Biochemist: A cysteine with a tyrosine next to it on a helical surface is what catches my eye on this target, the CSON010336 protein from the biting midge Culicoides sonorensis. The target chain is the first sequence here and the starting binder, an 89-residue miniprotein, is the second.
Target: MPSDLEIEEIHNLLSRHRIQIGKDIEAHLLGLLVKKNVLTLDDEEFVSNGLTIDDKCNRLIEIISKNGYDKFQEFCYSIESEFTKLITDLINDGLNCSKLN
Starting binder: MLHRLSDRRRAEIERLLARLRERARGNERALRLVERLEASAELFFWLMEFGARRAERDGDEEEKRAAYRKLERAADRFERRVRRALRDV

Predicted structure:
Amino acid sequence: MPSDLEIEEIHNLLSRHRIQIGKDIEAHLLGLLVKKNVLTLDDEEFVSNGLTIDDKCNRLIEIISKNGYDKFQEFCYSIESEFTKLITDLINDGLNCSKLN
Amino acid sequence: MLHRLSDRRRAEIERLLARLRERARGNERALRLVERLEASAELFFWLMEFGARRAERDGDEEEKRAAYRKLERAADRFERRVRRALRDV
């Protein structure tokens, strides 16, 4: 079971990049995540049913973060070749060790 | 080996965090700071290793060297953050 601090660290990191995540959802991010078994079909439906792109981002971020570092790692491996802007931004942010508002 | 340099840096930061935890005993505010730093360190080291593996896989020699210099600077920054916390606790 992931700890609350683990979940919070992942959630904070992903939330700082919600604009890019939203763009990638509009491209084909969810389909890739299902193909790579990061999301189930039910997860994809839940995210897709969000009323706004911001709602979809919130739903995706919740799914990735609530399952801790293992799910976050699967997410990173899945996107690294096709969503290079997002993965590069996540790595650079995480390595700065700063929590910007 | 570049892998071993990363391991030494990780070990030093973990040692500093252990000292910080010991100093924080009996101080709830300090313990919350330690727990936050420990969680941040776990994510930091994974991202550092992930970034290093990408550079090794994809980079030419100059790109790898630049990537490792960036990673070293990031590790220095994180270590300074932990050392500052040690002084303040």
Where does that cysteine fall in the modelled complex?

Structural biologist: It is the target's Cys76, beside Tyr77 and near Tyr69, Phe72, Ile87 and Ile91. The binder's helix 2 lies over this patch, with Leu43, Trp46, Leu47 and Phe50 packing against it. Around the greasy center, the binder's Arg36 pairs with the target's Glu8 and Glu9, while Arg54 and Arg57 pair with Glu80. Helix 3 adds Leu71 and Ala74, both against the target's Leu95. All of this is computed, structures and outcomes alike: nobody has made or tested any of these binders. The starting design is our first baseline.

Biochemist: Round one puts histidine in place of Phe78, on the binder's helix 3. What happens?

Structural biologist: The modelled interaction gets much weaker, so the baseline stands. Neither side chain holds a steady contact with the target, so the harm is indirect. Nearby, the binder's Ser40 loses its hydrogen bond to the target's Glu9, Leu47 leaves Ile91, and Phe44 shifts from Leu95 to Gly94. Histidine is more polar than phenylalanine, which may upset the packing around it, but the contacts don't settle the cause.

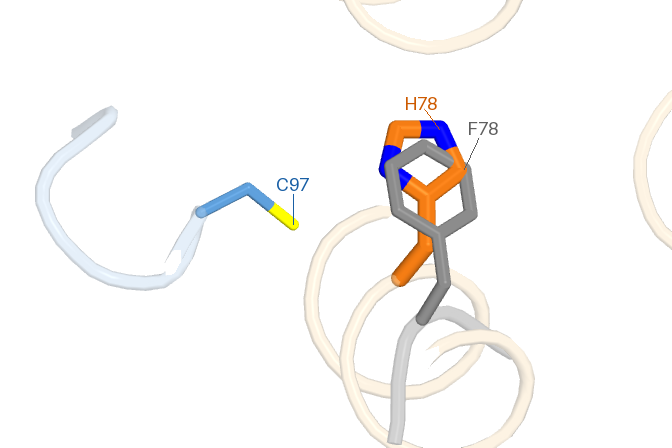
Histidine in place of the binder's Phe78, with the old side chain in gray, the new one in orange and the target's Cys97 in blue. Only one of the repeated predictions is pictured each time, with dashes for its possible hydrogen bonds; the text counts only contacts that most of the models share.

Biochemist: The next round makes two changes: lysine in place of Arg54 on helix 2, and phenylalanine in place of Leu71 on helix 3. Does the pair matter?

Structural biologist: Hardly; the modelled interaction stays about the same, and the baseline is kept. Arg54 starts with a salt bridge to the target's Glu80 and a hydrogen bond to that residue's backbone. Lysine gives up both and rests on Ile87 instead. Phe71 still packs on Leu95, as the leucine does. Perhaps keeping a positive charge near Glu80 limits the cost, though the two changes can't be separated.

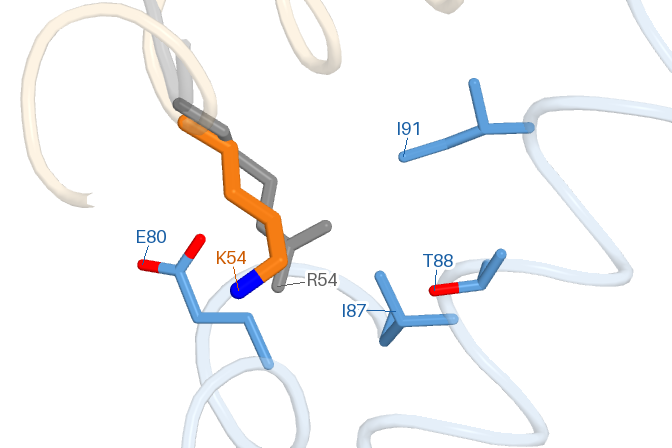
Lysine in place of the binder's Arg54, with the target's Glu80, Ile87, Thr88 and Ile91.

Biochemist: Round three also pairs two neighbors on helix 2: valine in place of Glu42 and lysine in place of Leu43. How does that do?

Structural biologist: The modelled interaction weakens, and the baseline doesn't move. Val42 keeps the contact with the target's Tyr69 that Glu42 has. Leu43 packs on Glu9, Tyr69 and Phe72; Lys43 gains a salt bridge with Glu9 but loses Phe72 and comes close to the target's Arg16, which has the same charge. Arg36 also drops its salt bridge with Glu9. A charged side chain is probably a poor trade for a greasy one here, though valine came along too.

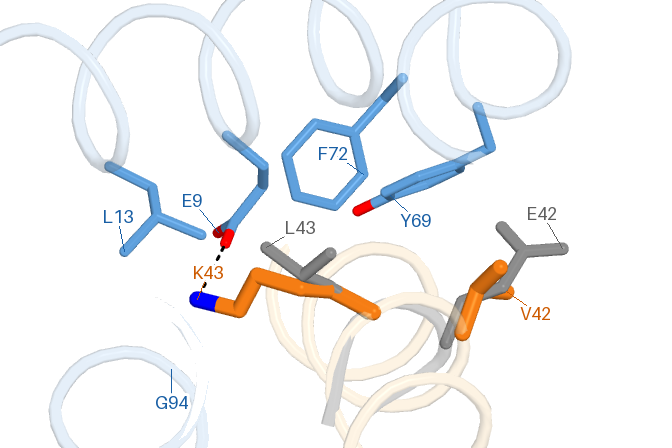
Valine in place of the binder's Glu42 and lysine in place of Leu43, near the target's Glu9, Leu13, Tyr69, Phe72 and Gly94.

Biochemist: What if position 43 stays greasy but shrinks, with valine in place of Leu43 and nothing else altered?

Structural biologist: That is weaker too in the predictions, so we stay with the baseline. Valine only grazes Glu9, Ile10, Leu13, Tyr69 and Phe72, where leucine packs firmly on three of them. Arg36 loses its salt bridge with Glu9, and Ala39 loses its backbone hydrogen bond to Tyr69. There are gains, including Trp46 packing on Tyr69, but they don't make up the difference. Valine's smaller size likely leaves the contact too thin.

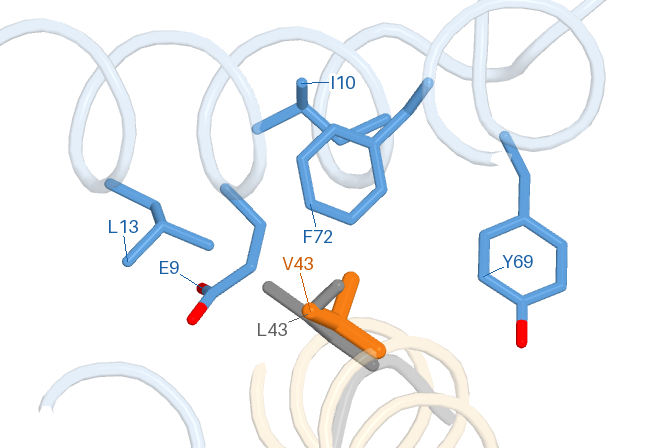
Valine in place of the binder's Leu43, with the target's Glu9, Ile10, Leu13, Tyr69 and Phe72.

Biochemist: Then a polar side chain at the same place: asparagine in place of Leu43. Your verdict?

Structural biologist: Again the modelled interaction gets weaker, and the baseline holds. Asparagine still packs on Tyr69 and finds a hydrogen bond with the target's Gln73, but the packing on Glu9 and Phe72 goes. Arg36 loses Glu9, Ala39 loses Leu5 and Glu42 loses Tyr69. One new hydrogen bond seems not to repay the lost greasy contact.

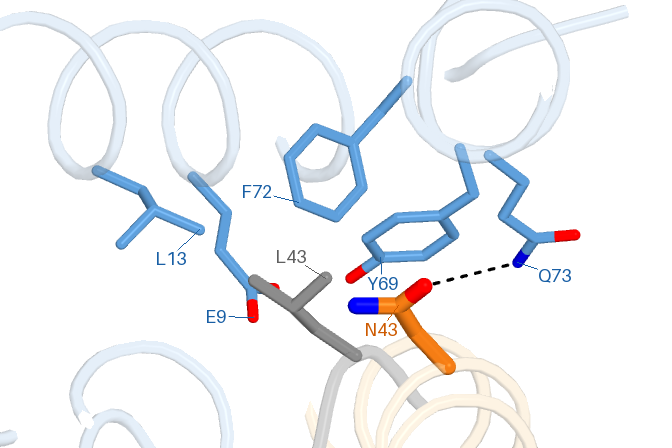
Asparagine in place of the binder's Leu43, with the target's Glu9, Leu13, Tyr69, Phe72 and Gln73.

Biochemist: One residue along helix 2, the following round has aspartate in place of Phe44. What does the model say?

Structural biologist: Much weaker; the change is dropped. Phe44 packs on the target's Leu95, whereas Asp44 sits against Gly94. Ser40 also loses its hydrogen bond to Glu9. Leu43 picks up Ile10 and Leu13, and Lys70 picks up Leu95, without rescuing the design. A small, negatively charged side chain is likely a bad substitute for a large aromatic one beside a leucine.

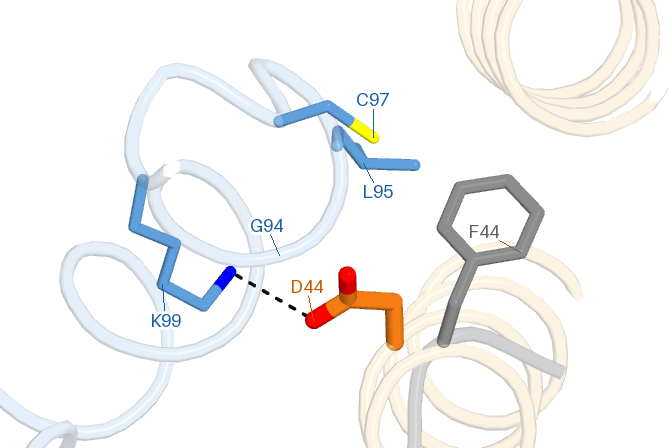
Aspartate in place of the binder's Phe44, with the target's Gly94, Leu95, Cys97 and Lys99.

Biochemist: Round seven swaps the large aromatic on helix 2 for a polar chain: glutamine in place of Trp46. Does it hold?

Structural biologist: No, the modelled interaction is weaker, and the baseline remains. Trp46 covers the target's Phe72, Gln73, Cys76 and Tyr77; Gln46 touches none of them steadily and packs on Tyr69 instead. The neighbors rearrange as well, with Phe50 leaving Glu80 and Ile87 for Gln73. Losing the broad aromatic surface is the probable reason.

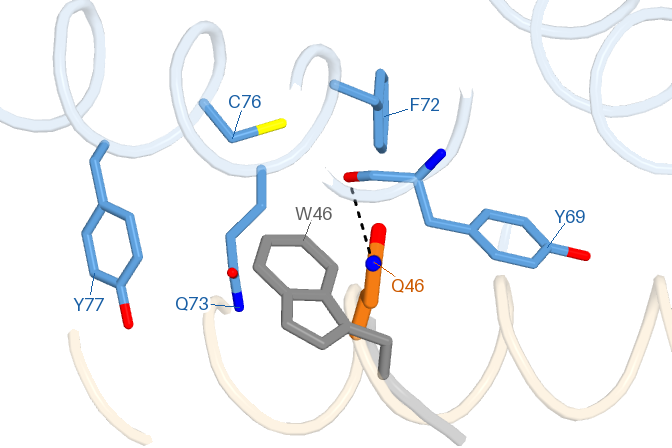
Glutamine in place of the binder's Trp46, with the target's Tyr69, Phe72, Gln73, Cys76 and Tyr77.

Biochemist: Now a small residue becomes a big one: phenylalanine in place of Ala39, on helix 2. Is there room?

Structural biologist: Apparently not enough, since the interaction is predicted to weaken, and we keep the baseline. Phe39 retains both of alanine's contacts, the packing on the target's Leu5 and the backbone hydrogen bond to Tyr69. What disappears is nearby: Arg36's salt bridge with Glu9 and Trp46's packing on Phe72. The extra bulk may push these neighbors out of place.

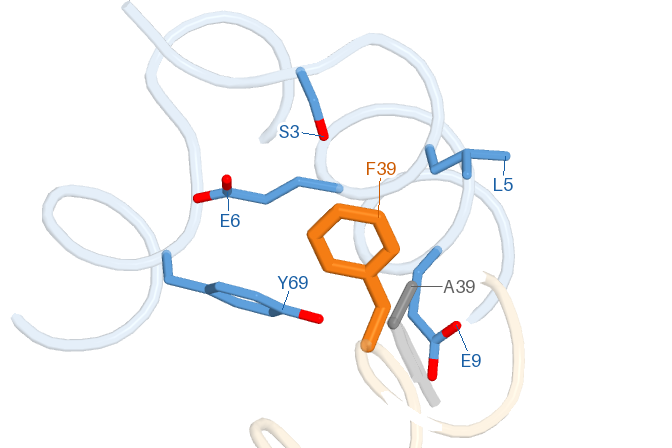
Phenylalanine in place of the binder's Ala39, with the target's Ser3, Leu5, Glu6, Glu9 and Tyr69.

Biochemist: Round nine is a like-for-like charge swap on helix 3, lysine in place of Arg81. Any effect?

Structural biologist: The modelled interaction is about as strong as before, so the baseline is unchanged. Arg81 has no steady partner on the target, while Lys81 packs on Asn101. The positive charge is kept, and the one added contact seems to count for little.

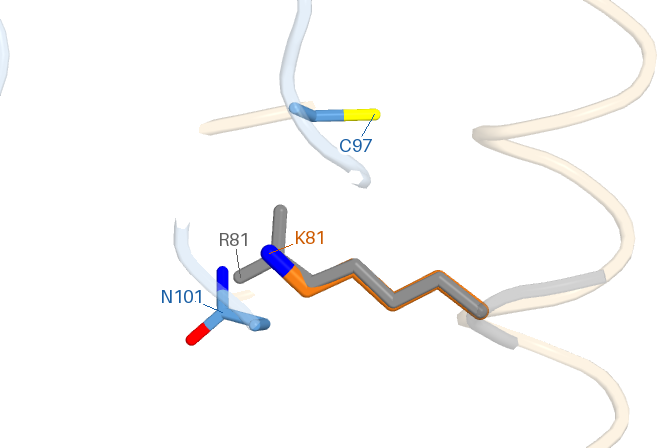
Lysine in place of the binder's Arg81, with the target's Cys97 and Asn101.

Biochemist: Helix 1 comes next, with alanine in place of Ser6. What does that do?

Structural biologist: The modelled interaction gets stronger, and this design becomes the new baseline. Position 6 has no steady contact with the target before or after. Elsewhere, Leu43 gains packing on Leu13 and a backbone hydrogen bond to Tyr69. Alanine is less polar than serine, but the contacts don't show how a change at this distance produces the gain.

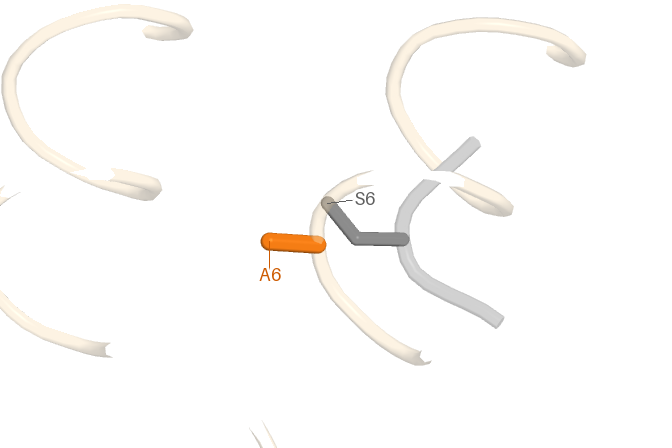
Alanine in place of the binder's Ser6, with no target residue close enough to be drawn.

Biochemist: On that Ala6 baseline, the next round tries asparagine in place of Leu43 again, now joined by asparagine in place of Lys70 on helix 3. Does the new background help?

Structural biologist: The interaction still comes out weaker, so Ala6 alone stays the baseline. Asn43 again keeps Tyr69 and bonds to Gln73, giving up Glu9, Leu13 and Phe72. Asn70 only brushes the target's Asn92, to which Lys70 makes a hydrogen bond. Arg36 loses Glu8, and Ala39 loses Leu5. Asn43 alone is weaker in the earlier background, so it probably contributes; the share owed to Asn70 is unknown.

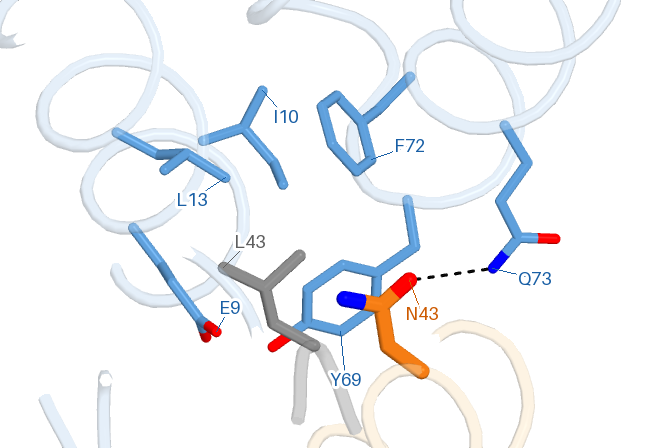
Asparagine in place of the binder's Leu43, on the Ala6 baseline, with the target's Glu9, Ile10, Leu13, Tyr69, Phe72 and Gln73.

Biochemist: Round twelve enlarges a small residue on helix 3: leucine in place of Ala74. Is more greasy surface useful there?

Structural biologist: Not according to the model, which has the interaction weakening; the baseline stays put. Leu74 packs on the target's Leu95 just as Ala74 does, and Leu47 joins it, but Leu71 loses that same residue. The larger side chain may simply crowd its neighbor.

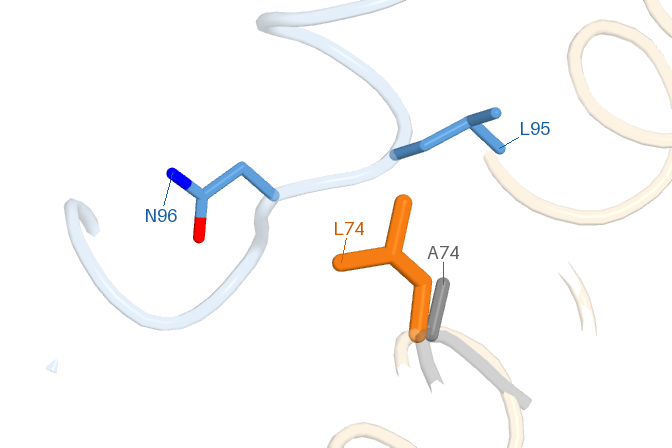
Leucine in place of the binder's Ala74, with the target's Leu95 and Asn96.

Biochemist: Another pair on helix 2: phenylalanine in place of Trp46 and alanine in place of Gly51. How do they fare together?

Structural biologist: Together they make the modelled interaction stronger, and both carry forward in a new baseline. Phe46 keeps all of tryptophan's partners: Phe72, Gln73, Cys76 and Tyr77. Ala51 packs on the target's Ile91, which Gly51 merely skims. Leu71 loses Leu95 along the way. Alanine's added methyl group may help, but no round tests either change alone, so the credit is shared.

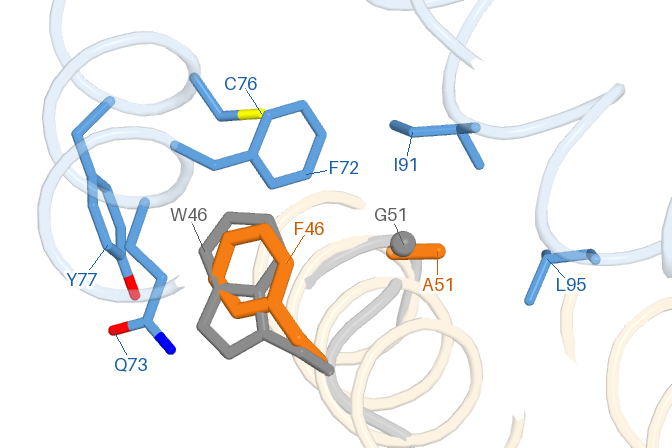
Phenylalanine in place of the binder's Trp46 and alanine in place of Gly51, with the target's Phe72, Gln73, Cys76, Tyr77, Ile91 and Leu95.

Biochemist: On this baseline, what about an aromatic at position 43, phenylalanine in place of Leu43?

Structural biologist: The modelled interaction becomes much weaker, and the change is discarded. Phe43 stays on Tyr69 and Phe72 but loses Glu9 and Leu13. Ser40's hydrogen bond to Glu9 goes, as does Arg54's to the backbone of Glu80, though Leu71 regains Leu95. Phenylalanine is probably too bulky for a place that leucine fills well.

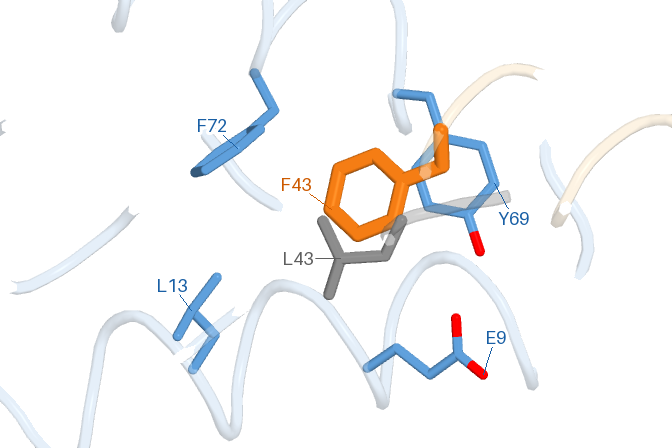
Phenylalanine in place of the binder's Leu43, with the target's Glu9, Leu13, Tyr69 and Phe72.

Biochemist: Round fifteen has methionine in place of Phe50 and aspartate in place of Arg54, both on helix 2. The result?

Structural biologist: A weaker modelled interaction, so the baseline is kept. Met50 holds every partner of Phe50: Cys76, Tyr77, Glu80, Ile87 and Ile91. Asp54, however, loses Arg54's salt bridge and hydrogen bond and faces Glu80 with the same negative charge. That repulsion is a likely cause, though methionine's part can't be ruled out.

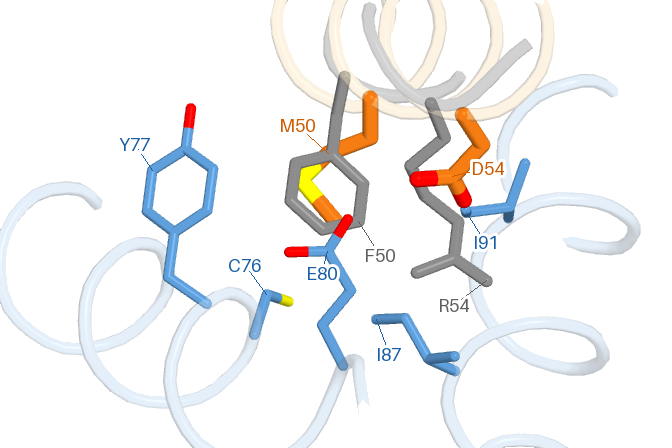
Methionine in place of the binder's Phe50 and aspartate in place of Arg54, with the target's Cys76, Tyr77, Glu80, Ile87 and Ile91.

Biochemist: And glycine in place of Ala11, back on helix 1?

Structural biologist: No real difference in the modelled interaction, and the baseline is retained. Position 11 has no steady contact with the target in either form. Leu47 loses its packing on Ile91, apparently at little cost.

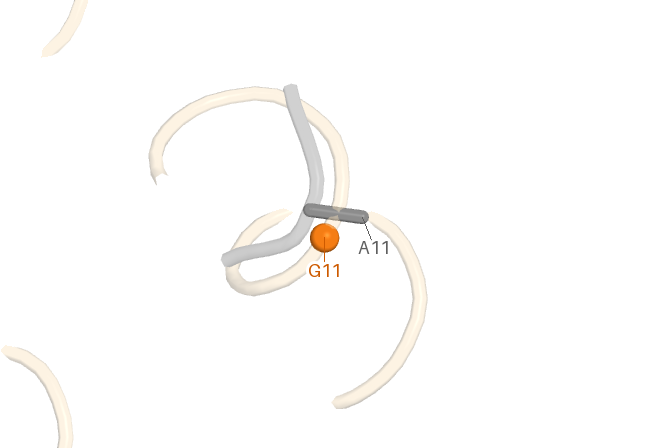
Glycine in place of the binder's Ala11, with no target residue close enough to be drawn.

Biochemist: So which design finishes as the best?

Structural biologist: The one with alanine in place of Ser6, phenylalanine in place of Trp46 and alanine in place of Gly51. Its interaction is predicted to be stronger than the starting design's, and its modelled interface is a confident one.
Final binder: MLHRLADRRRAEIERLLARLRERARGNERALRLVERLEASAELFFFLMEFAARRAERDGDEEEKRAAYRKLERAADRFERRVRRALRDV

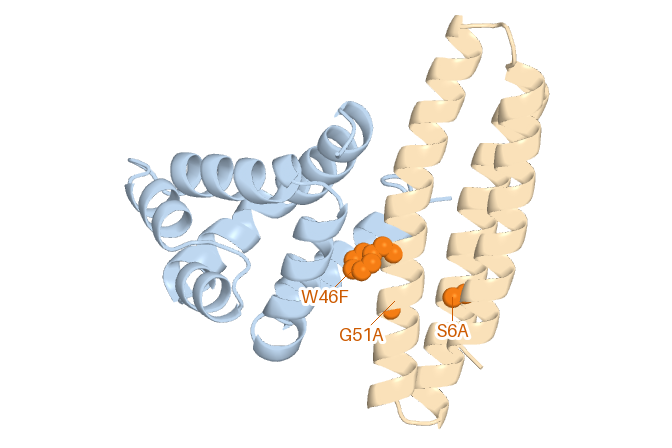
The whole final complex, with the target in pale blue, the binder in pale orange and the side chains that differ from the start as orange spheres.

Biochemist: What, then, does this target want from a binder?

Structural biologist: The predictions favor a greasy helix 2 with positive charges around it. Position 43 wants leucine: valine, asparagine and phenylalanine each weaken the modelled interaction, as does lysine alongside a second change. Position 46 wants an aromatic to cover Phe72, Cys76 and Tyr77; glutamine fails there, while phenylalanine does well in company with Ala51. Position 44 should stay aromatic rather than acidic. Phe50 spans Cys76 to Ile91, and methionine there keeps the contacts but is untested alone.

Biochemist: And the edges?

Structural biologist: Keep positions 39 and 74 small, since larger side chains there cost contacts nearby. Facing Glu80, position 54 favors a positive charge: lysine is tolerated and aspartate looks harmful, though each came with another change. Arg36 and Arg57 pair with the target's acids too, but no round replaces them. Finally, be careful away from the interface: histidine at position 78 is costly and alanine at position 6 helpful, and the contacts explain neither fully.